The surface that the binder covered was built mostly from strands, with short loops at their edges, and it mixed hydrophobic side chains with charged ones and exposed backbone. It belonged to a KfrB domain-containing protein from Azohydromonas lata.

The target sequence was: MRKRLIVMNGHRVLQAEQESEWVNERVEKANGLAPGLYDLFDARPADRIAPTDGVLLMLEDGLVYQQTQAGLVSHELAKFAETPSFGVDGTITYSAEGRAAFQIRNTAPSPAPRKKRR

The starting design was a 73-residue helical minibinder: SNAMEDVSQVFANLIKNALSESEANRLLRELEKASSPEEMIELIKKASPYLPPRERSLIRLMIFILEAVMKEQ

Co-folded model of the target and the binder:
């Protein structure tokens, strides 16, 4: 069953295709997701070799969906020790044992730049 | 972002996914020129016959939101 996410008007709408029609399954607040149409059915499984960068969209059917510059990527939730944060930009990496980890981009406080004396 | 900008982004994604590159690019140029919810509704209606029938529900939702924007004016 194909699913997609629509983010629009401050809300996200999860749709499932049933008998050649898109049917709304649930409506939730967007919670910071960028407006757009996210075709979850086109997501590619992570190759689990290179780090994948992008915003984590949602969890659905045991899959964590990430929007990358190359397209949507899916990751198995079961590979994470902890459920990652959604609506957040970051990187997913895999250990040699196949465990997934998510690191939020720009999570460290920016050190205050010292002005050089001139 | 406001509701009109959100609808614009979703519509842009829809036509890029459903139409040929040349047809989508033509509609995207028209979308850039649309400055009111009324103009955007007309463009969506113009595109609707060329979109797959399964997109009917999303088309109705986009128009519904734009009509609500019009009432707030």
């Amino acid at each position: 069953m194909r699913k997609r996410l629509i983010v629009m008007n401050g809300h996200r709408v999860l749709q499932a295709e049933q008998e050649s029609e898109w049917v709304n399954e649930r409506v939730e607040k967007a919670n910071g997701l960028a407006p757009g149409l996210y075709d979850l059915f086109d997501a590619r499984p992570a190759d689990r070799i290179a780090p994948t960068d992008g915003v984590l969209l949602m969890l659905e059917d045991g899959l964590v969906y990430q929007q990358t510059q190359a397209g949507l990527v899916s990751h198995e939730l079961a590979k994470f020790a902890e459920t990652p944060s959604f609506g957040v930009d970051g990187t997913i990496t895999y250990s040699a044992e196949g465990r997934a980890a998510f690191q939020i981009r720009n999570t460290a406080p920016s050190p205050a730049p010292r002005k050089k004396r001139r | 972002s406001n509701a009109m900008e959100d609808v614009s982004q979703v519509f842009a994604n829809l036509i890029k996914n459903a139409l040929s590159e040349s047809e989508a690019n033509r509609l995207l140029r028209e979308l850039e020129k649309a400055s009111s919810p009324e103009e955007m509704i007309e463009l969506i209606k113009k595109a609707s016959p060329y979109l797959p029938p399964r997109e009917r529900s999303l088309i109705r939702l986009m128009i519904f939101i734009l009509e609500a924007v019009m009432k707030e004016q």

Structures and outcomes alike were computed, not measured, with each effect drawn from a comparison of predicted interfaces.

The binder met the target with two helices. On helix 1, D6, V10 and N13 lay along target I6, M8, P35, G36 and L37. On helix 4, L58, L61, M62 and I65 covered target I6 and M8, while R54 and E55 reached target W22 and R4. Every mutation below was made in the binder, on the best design so far.

The first mutant combined V10L, N13W, R54W and L58Q, and by the model's reckoning it bound far more weakly than the starting design. Binder V10 and L58 had both rested on target I6, N13 had hydrogen-bonded to the backbone of target L37, and R54 had lain against target W22. The mutant could not be placed with confidence. Added bulk or a polar glutamine on a hydrophobic patch may have been responsible, but the four effects could not be separated.

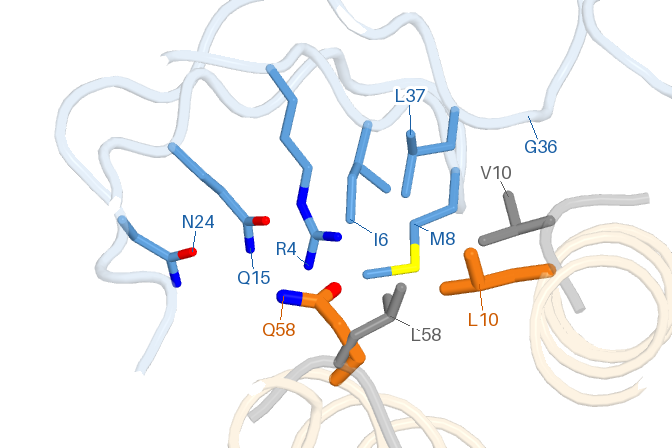
V10L and L58Q near target I6, M8 and L37, with old side chains in gray, new ones in orange and target residues in blue. These views use one predicted model apiece and draw its polar contacts as dashes; only those that persist from model to model count as bonds in the text.

S57I, on helix 4, was predicted to strengthen binding. The serine had only grazed target Q15 and W22, whereas isoleucine packed against target E21 and V23, probably supplying nonpolar surface that serine lacked. Binder R54 also gained contact with target E21 and a backbone-to-backbone hydrogen bond with target W22. Binder V7 lost its packing on target M8, and E55 its hydrogen bond to target W22. S57I was carried forward.

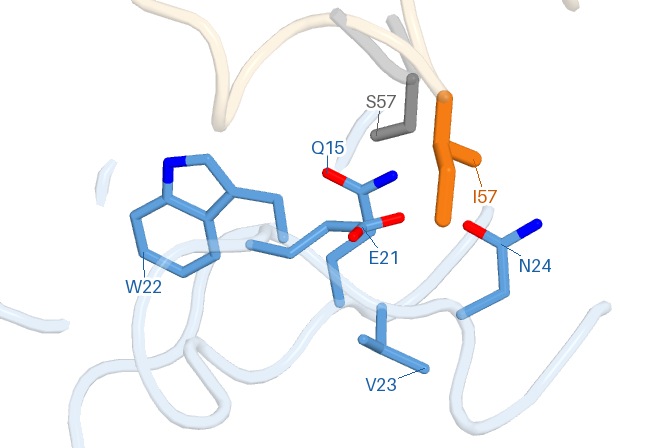
S57I beside target Q15, E21, W22 and V23.

The predicted interface for M62I was far worse than that of the best design so far. Both side chains touched target M8 from helix 4, so the contacts did not explain the loss. Isoleucine branches next to the backbone and may have fitted less well than flexible methionine.

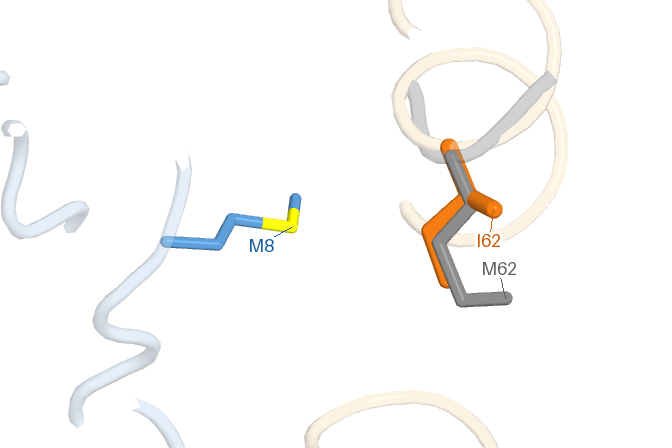
M62I beside target M8.

As modelled, the R54S mutant was a stronger binder. Arginine had formed a salt bridge with target E17 and lain against target E21 and W22, but it had also sat close to the positive charge of target R2. Serine kept only the backbone hydrogen bond with target W22. Relief from repulsion may have outweighed the lost contacts. The best design so far now carried S57I and R54S.

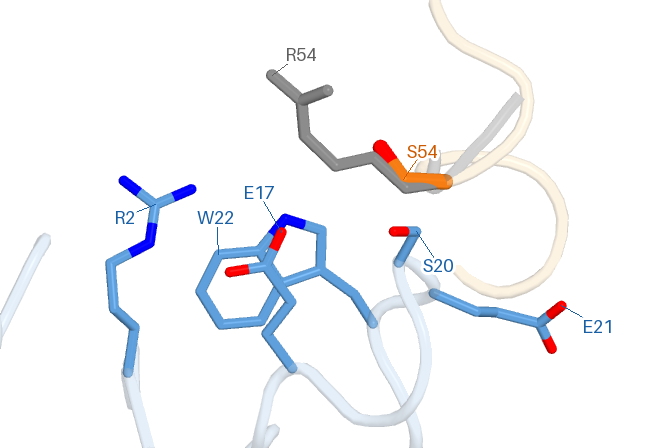
R54S among target R2, E17, E21 and W22.

D6R, S54G, E55I and I57E together were predicted to weaken binding greatly, and no reliable pose emerged. Binder D6 had hydrogen-bonded to the backbone of target N9, E55 had paired with target R4, and I57 had covered target E21 and V23. The mutant reversed one charge, removed another and introduced a third, while glycine could have loosened helix 4. Any of these might have contributed.

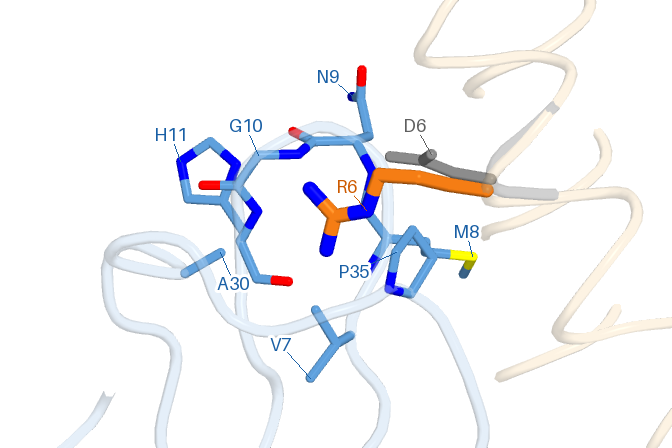
D6R, laid onto the earlier design's pose, near target M8, N9 and P35.

For R56D, on helix 4, the computed interface was about as good as before. Arginine had packed against target E21 and formed a salt bridge with it, and aspartate put a like charge there instead. Tolerance of this reversal suggested that the pair contributed little, as is common for salt bridges open to water. R56 was retained.

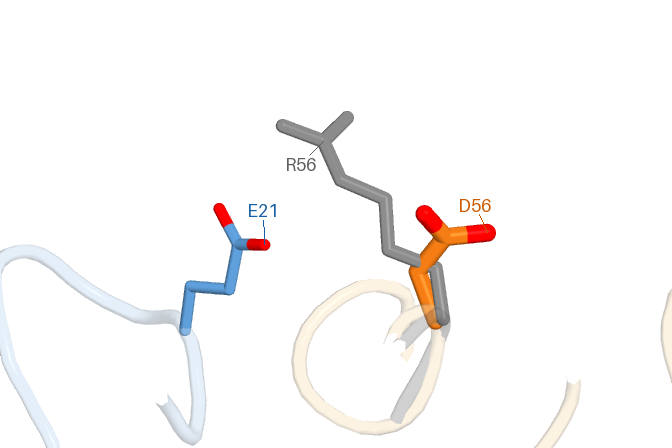
R56D beside target E21.

By the model's estimate, the K33R mutant bound about as well as the best design so far. This position on helix 2 made no lasting contact with the target as either residue, and the charge was conserved. The mutation was not kept.

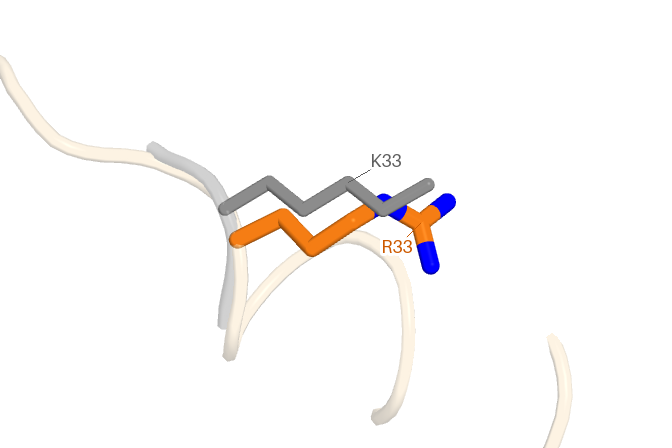
K33R, with no target residue close enough to be drawn.

M62L weakened predicted binding, though less severely than M62I had. Leucine still touched target M8, as methionine did. With both branched replacements faring worse, the position seemed to need methionine's reach or flexibility as well as its hydrophobicity.

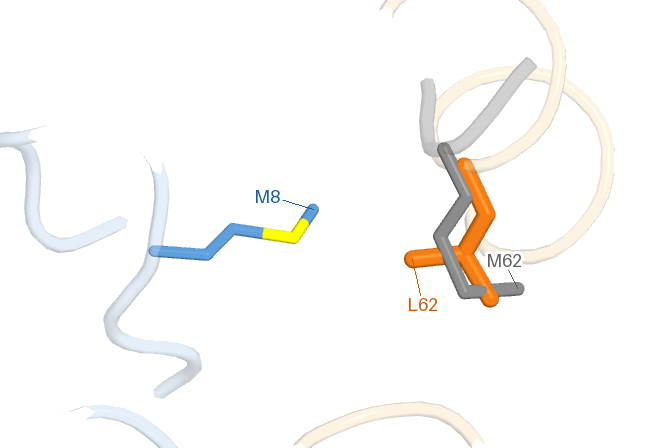
M62L against target M8.

With D6L, S54H, E55D and M62I, the predicted interface was far poorer, and the binder had no dependable placement. Leucine could not make the side-chain hydrogen bond of D6, histidine added bulk near target W22, and aspartate shortened the reach toward target R4. M62I had been very costly alone, so the result said little about the other three.

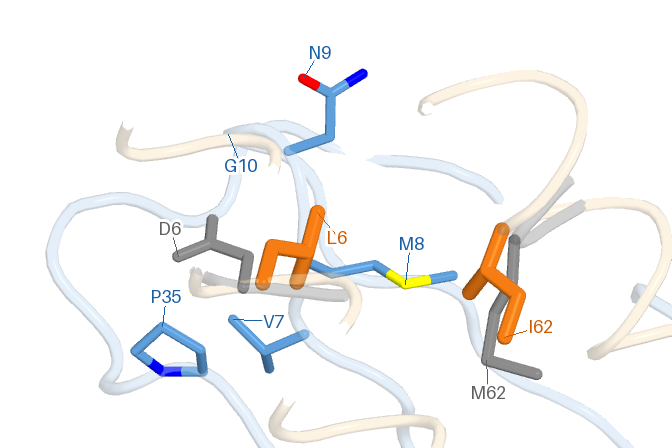
D6L and M62I, laid onto the earlier design's pose, near target M8, N9 and P35.

The model judged the V10I mutant a weaker binder. Isoleucine touched the same target residues as valine: I6, M8 and G36. Binder V7 regained its packing on target M8, but binder N13 lost its hydrogen bond to the backbone of target L37. One extra methyl group may have been enough to shift helix 1 in a tight space.

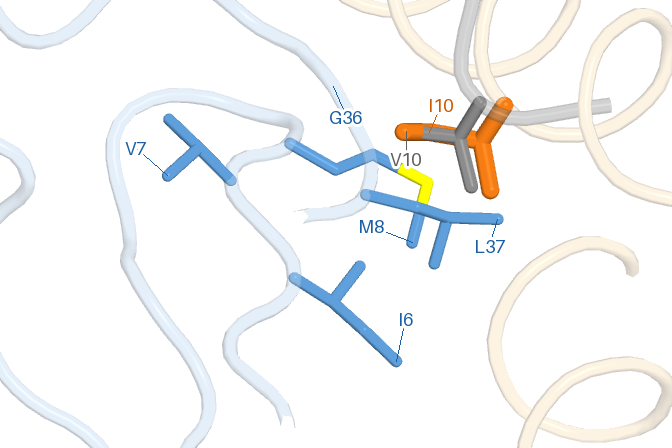
V10I among target I6, M8, G36 and L37.

D6T, L14W, S54Y and I57N were together expected to reduce binding sharply, and the complex could not be modelled with confidence. Large aromatic rings replaced binder L14, which had just brushed target L37, and S54, beside target W22. The mutant also removed the charge at position 6 and made the contact with target V23 polar. No single cause could be assigned.

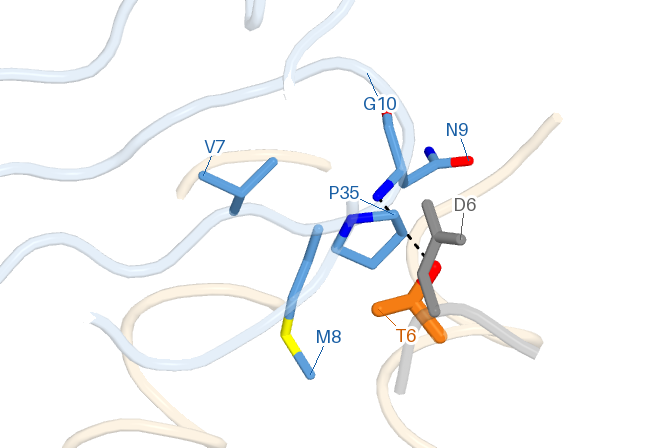
D6T near target M8, N9 and P35.

The computed interface for D6A, N13F, R56Y and L58I was far worse, with no trustworthy pose. Alanine and phenylalanine could not supply the side-chain hydrogen bonds that D6 and N13 had made to the backbone of target N9 and L37. Tyrosine gave up the salt bridge with target E21, and isoleucine changed the shape facing target I6. The lost hydrogen bonds were a plausible but unproven cause.

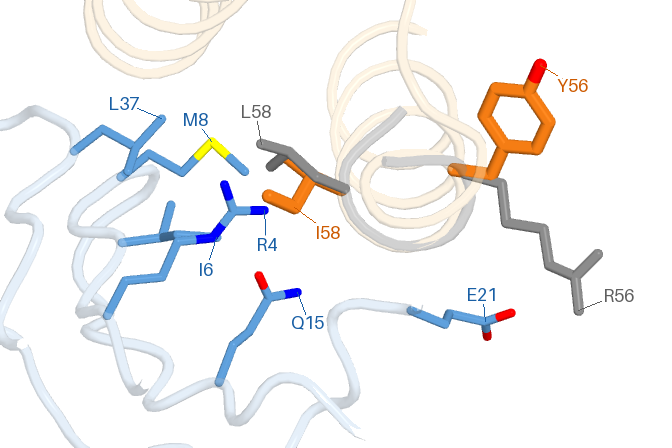
L58I and R56Y, laid onto the earlier design's pose, near target I6, M8 and E21.

By the model's reckoning, D6M alone made a far weaker binder. Aspartate had nestled against target M8 and P35 while bonding to the backbone of target N9, and with methionine there was no convincing pose. This isolated position 6 as important. A short, charged hydrogen-bond acceptor probably anchored helix 1 on that loop, which fitted the poor results of the arginine, leucine, threonine and alanine mutants too.

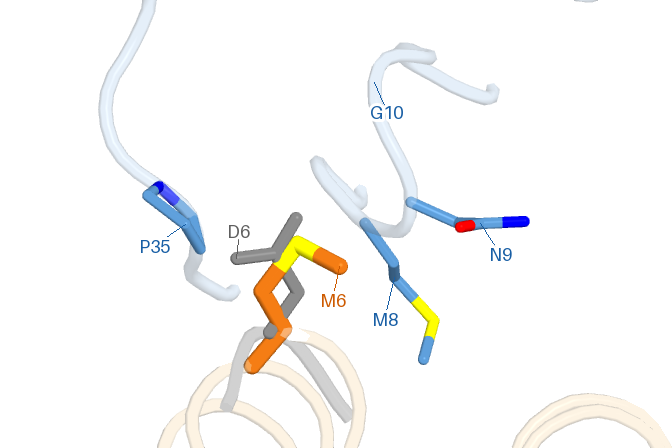
D6M beside target M8, N9, G10 and P35.

L58F was predicted to weaken binding greatly. Leucine had rested on target I6, and phenylalanine reached target I6, M8 and L37. Touching more residues did not mean fitting better: the rigid ring may have crowded the centre of the interface.

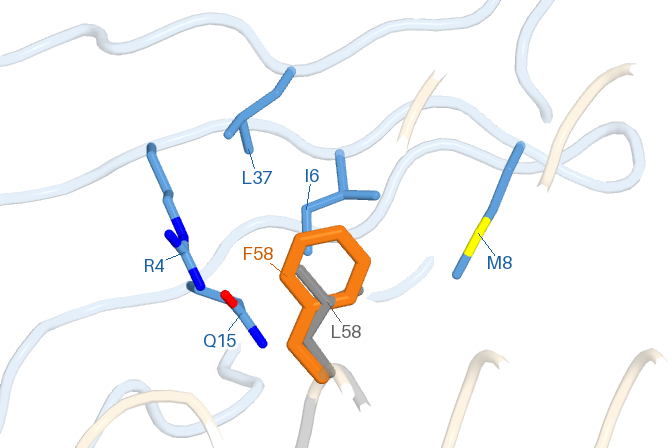
L58F among target I6, M8 and L37.

For E21R, K33R, S35E and E42A together, the predicted interface was roughly equal to that of the best design so far. These binder positions lay on helices 2 and 3 and the loop between them, and none held a steady contact with the target before or after. That probably explained why even a charge reversal mattered little. None was carried forward.

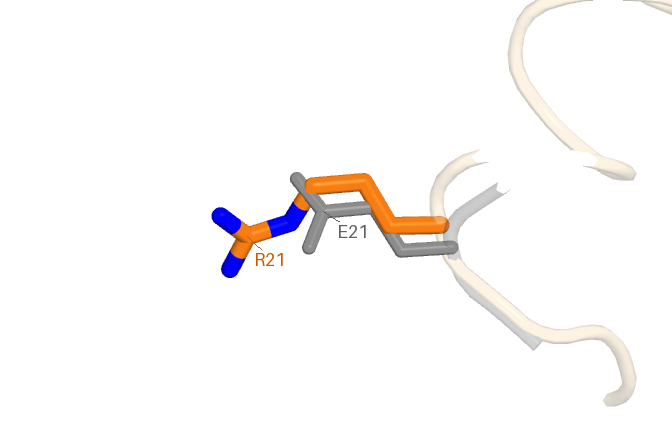
Binder mutation E21R, with no target residue near enough to be drawn.

The Q9L, E55I, R56W and I57L mutant was modelled as a much weaker binder, with no well-defined pose. It altered the side chains touching target P35 and V23 and removed the salt bridges with target R4 and E21. Since R56D had been tolerated, losing the bridge to target R4 was the more suspect of those two losses, though E55 was never changed alone.

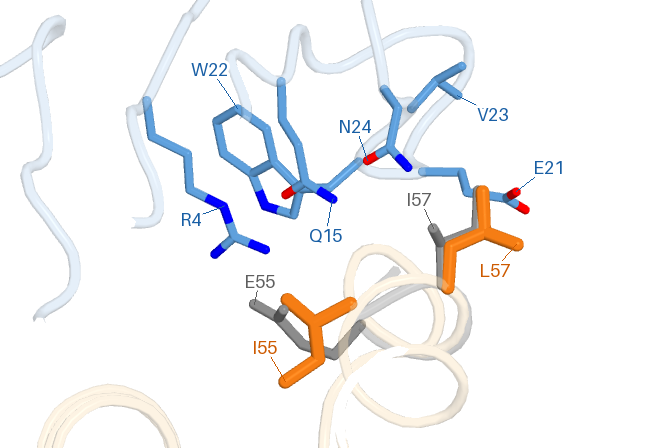
I57L and E55I, laid onto the earlier design's pose, near target R4, E21, W22 and V23.

D6H, I57A, L58K and M62I together cut predicted binding severely and left the pose uncertain. Alanine shortened the side chain facing target V23, and lysine brought a charge to hydrophobic target I6. The mutant also lost D6 and M62, each already shown to be sensitive, so there were several possible causes.

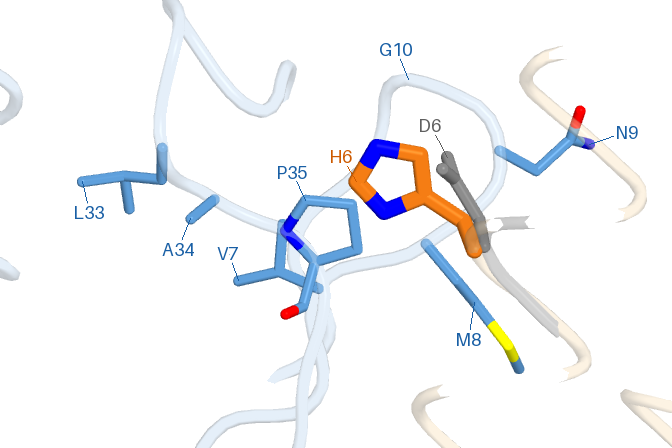
D6H, laid onto the earlier design's pose, near target M8, N9 and P35.

The computed interface for V7A, I57L, L58Y and I65F was far worse, again without a reliable placement. Binder V7 had only skimmed target M8, I57 had covered target E21 and V23, and I65 had rested on target M8 and N9. Tyrosine at position 58 may have crowded target I6, as phenylalanine seemed to, but its effect was not isolated.

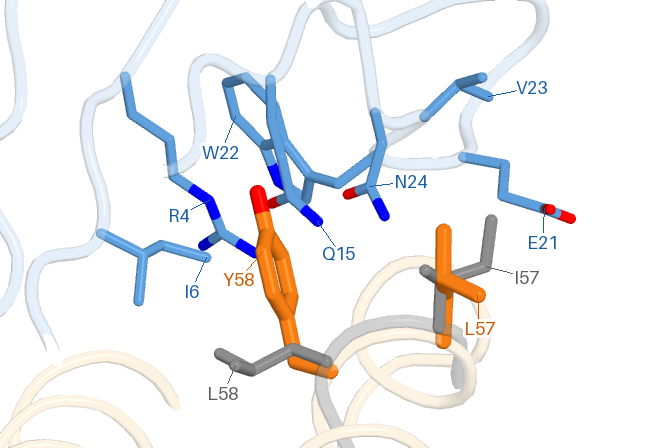
I57L and L58Y, laid onto the earlier design's pose, near target I6, E21, W22 and V23.

The A3P, Q9I, N17R and L61M mutant was, in the model's view, a stronger binder. On helix 1, proline grazed target N9 as alanine had, and isoleucine took over glutamine's contact with target P35. N17 had by then been scarcely in contact with target L37 and D39. Arginine lay against L37, hydrogen-bonded to its backbone and formed a salt bridge with D39. On helix 4, methionine kept leucine's contact with target M8 and added target V13. Binder V10 and L58 also gained contact with target L37. The longer reach at positions 17 and 61 may have helped, but the credit belonged to the group, and all four were kept.

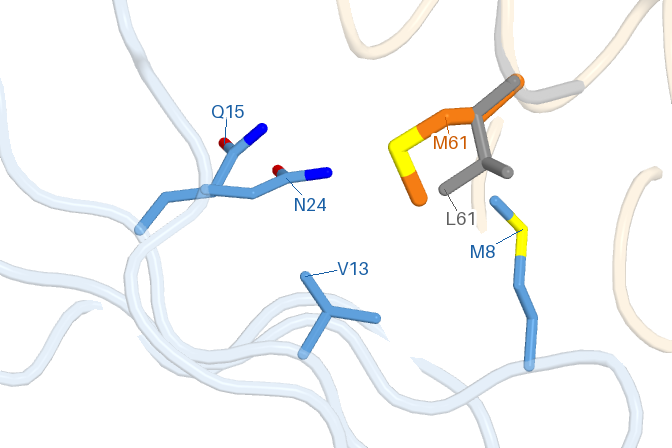
L61M beside target M8, V13, Q15 and N24.

This mutant was the best design overall, carrying A3P, Q9I, N17R, R54S, S57I and L61M. Its interface was predicted with confidence and was far better than that of the starting design.

Its sequence was: SNPMEDVSIVFANLIKRALSESEANRLLRELEKASSPEEMIELIKKASPYLPPSERILIRMMIFILEAVMKEQ

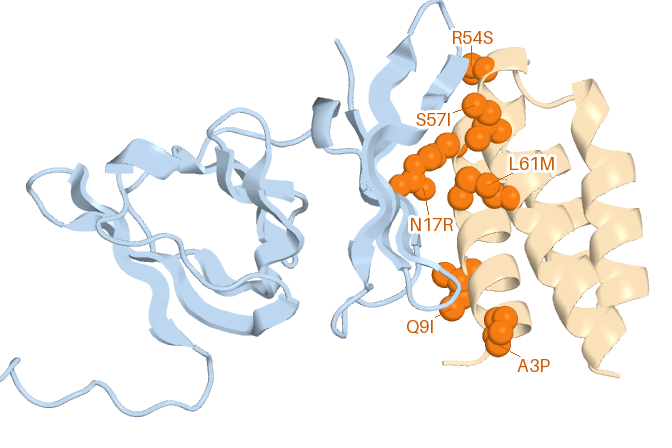
The whole final complex, with the target in pale blue, the binder in pale orange and the side chains that differ from the start as orange spheres.

The predictions favored a closely fitted hydrophobic cover over target I6, M8 and L37, with valine at binder position 10, leucine at 58 and methionine at 62, flanked by M61 and I65. Beside it, they favored isoleucine at 57 against target V23 and a small serine at 54, whose backbone bonded to target W22.

Among polar contacts, the evidence was clearest for binder D6, bonded to the backbone of target N9. The best design also had N13 and R17 on the backbone of target L37, R17 paired with target D39, and E55 paired with target R4, though none of these was tested alone. The charge at binder position 56 and the sites tried away from the interface mattered little. The changes to avoid, as modelled, were replacing D6, enlarging V10, putting a ring at 58, branching the side chain at 62 and, probably, placing a positive charge near target R2.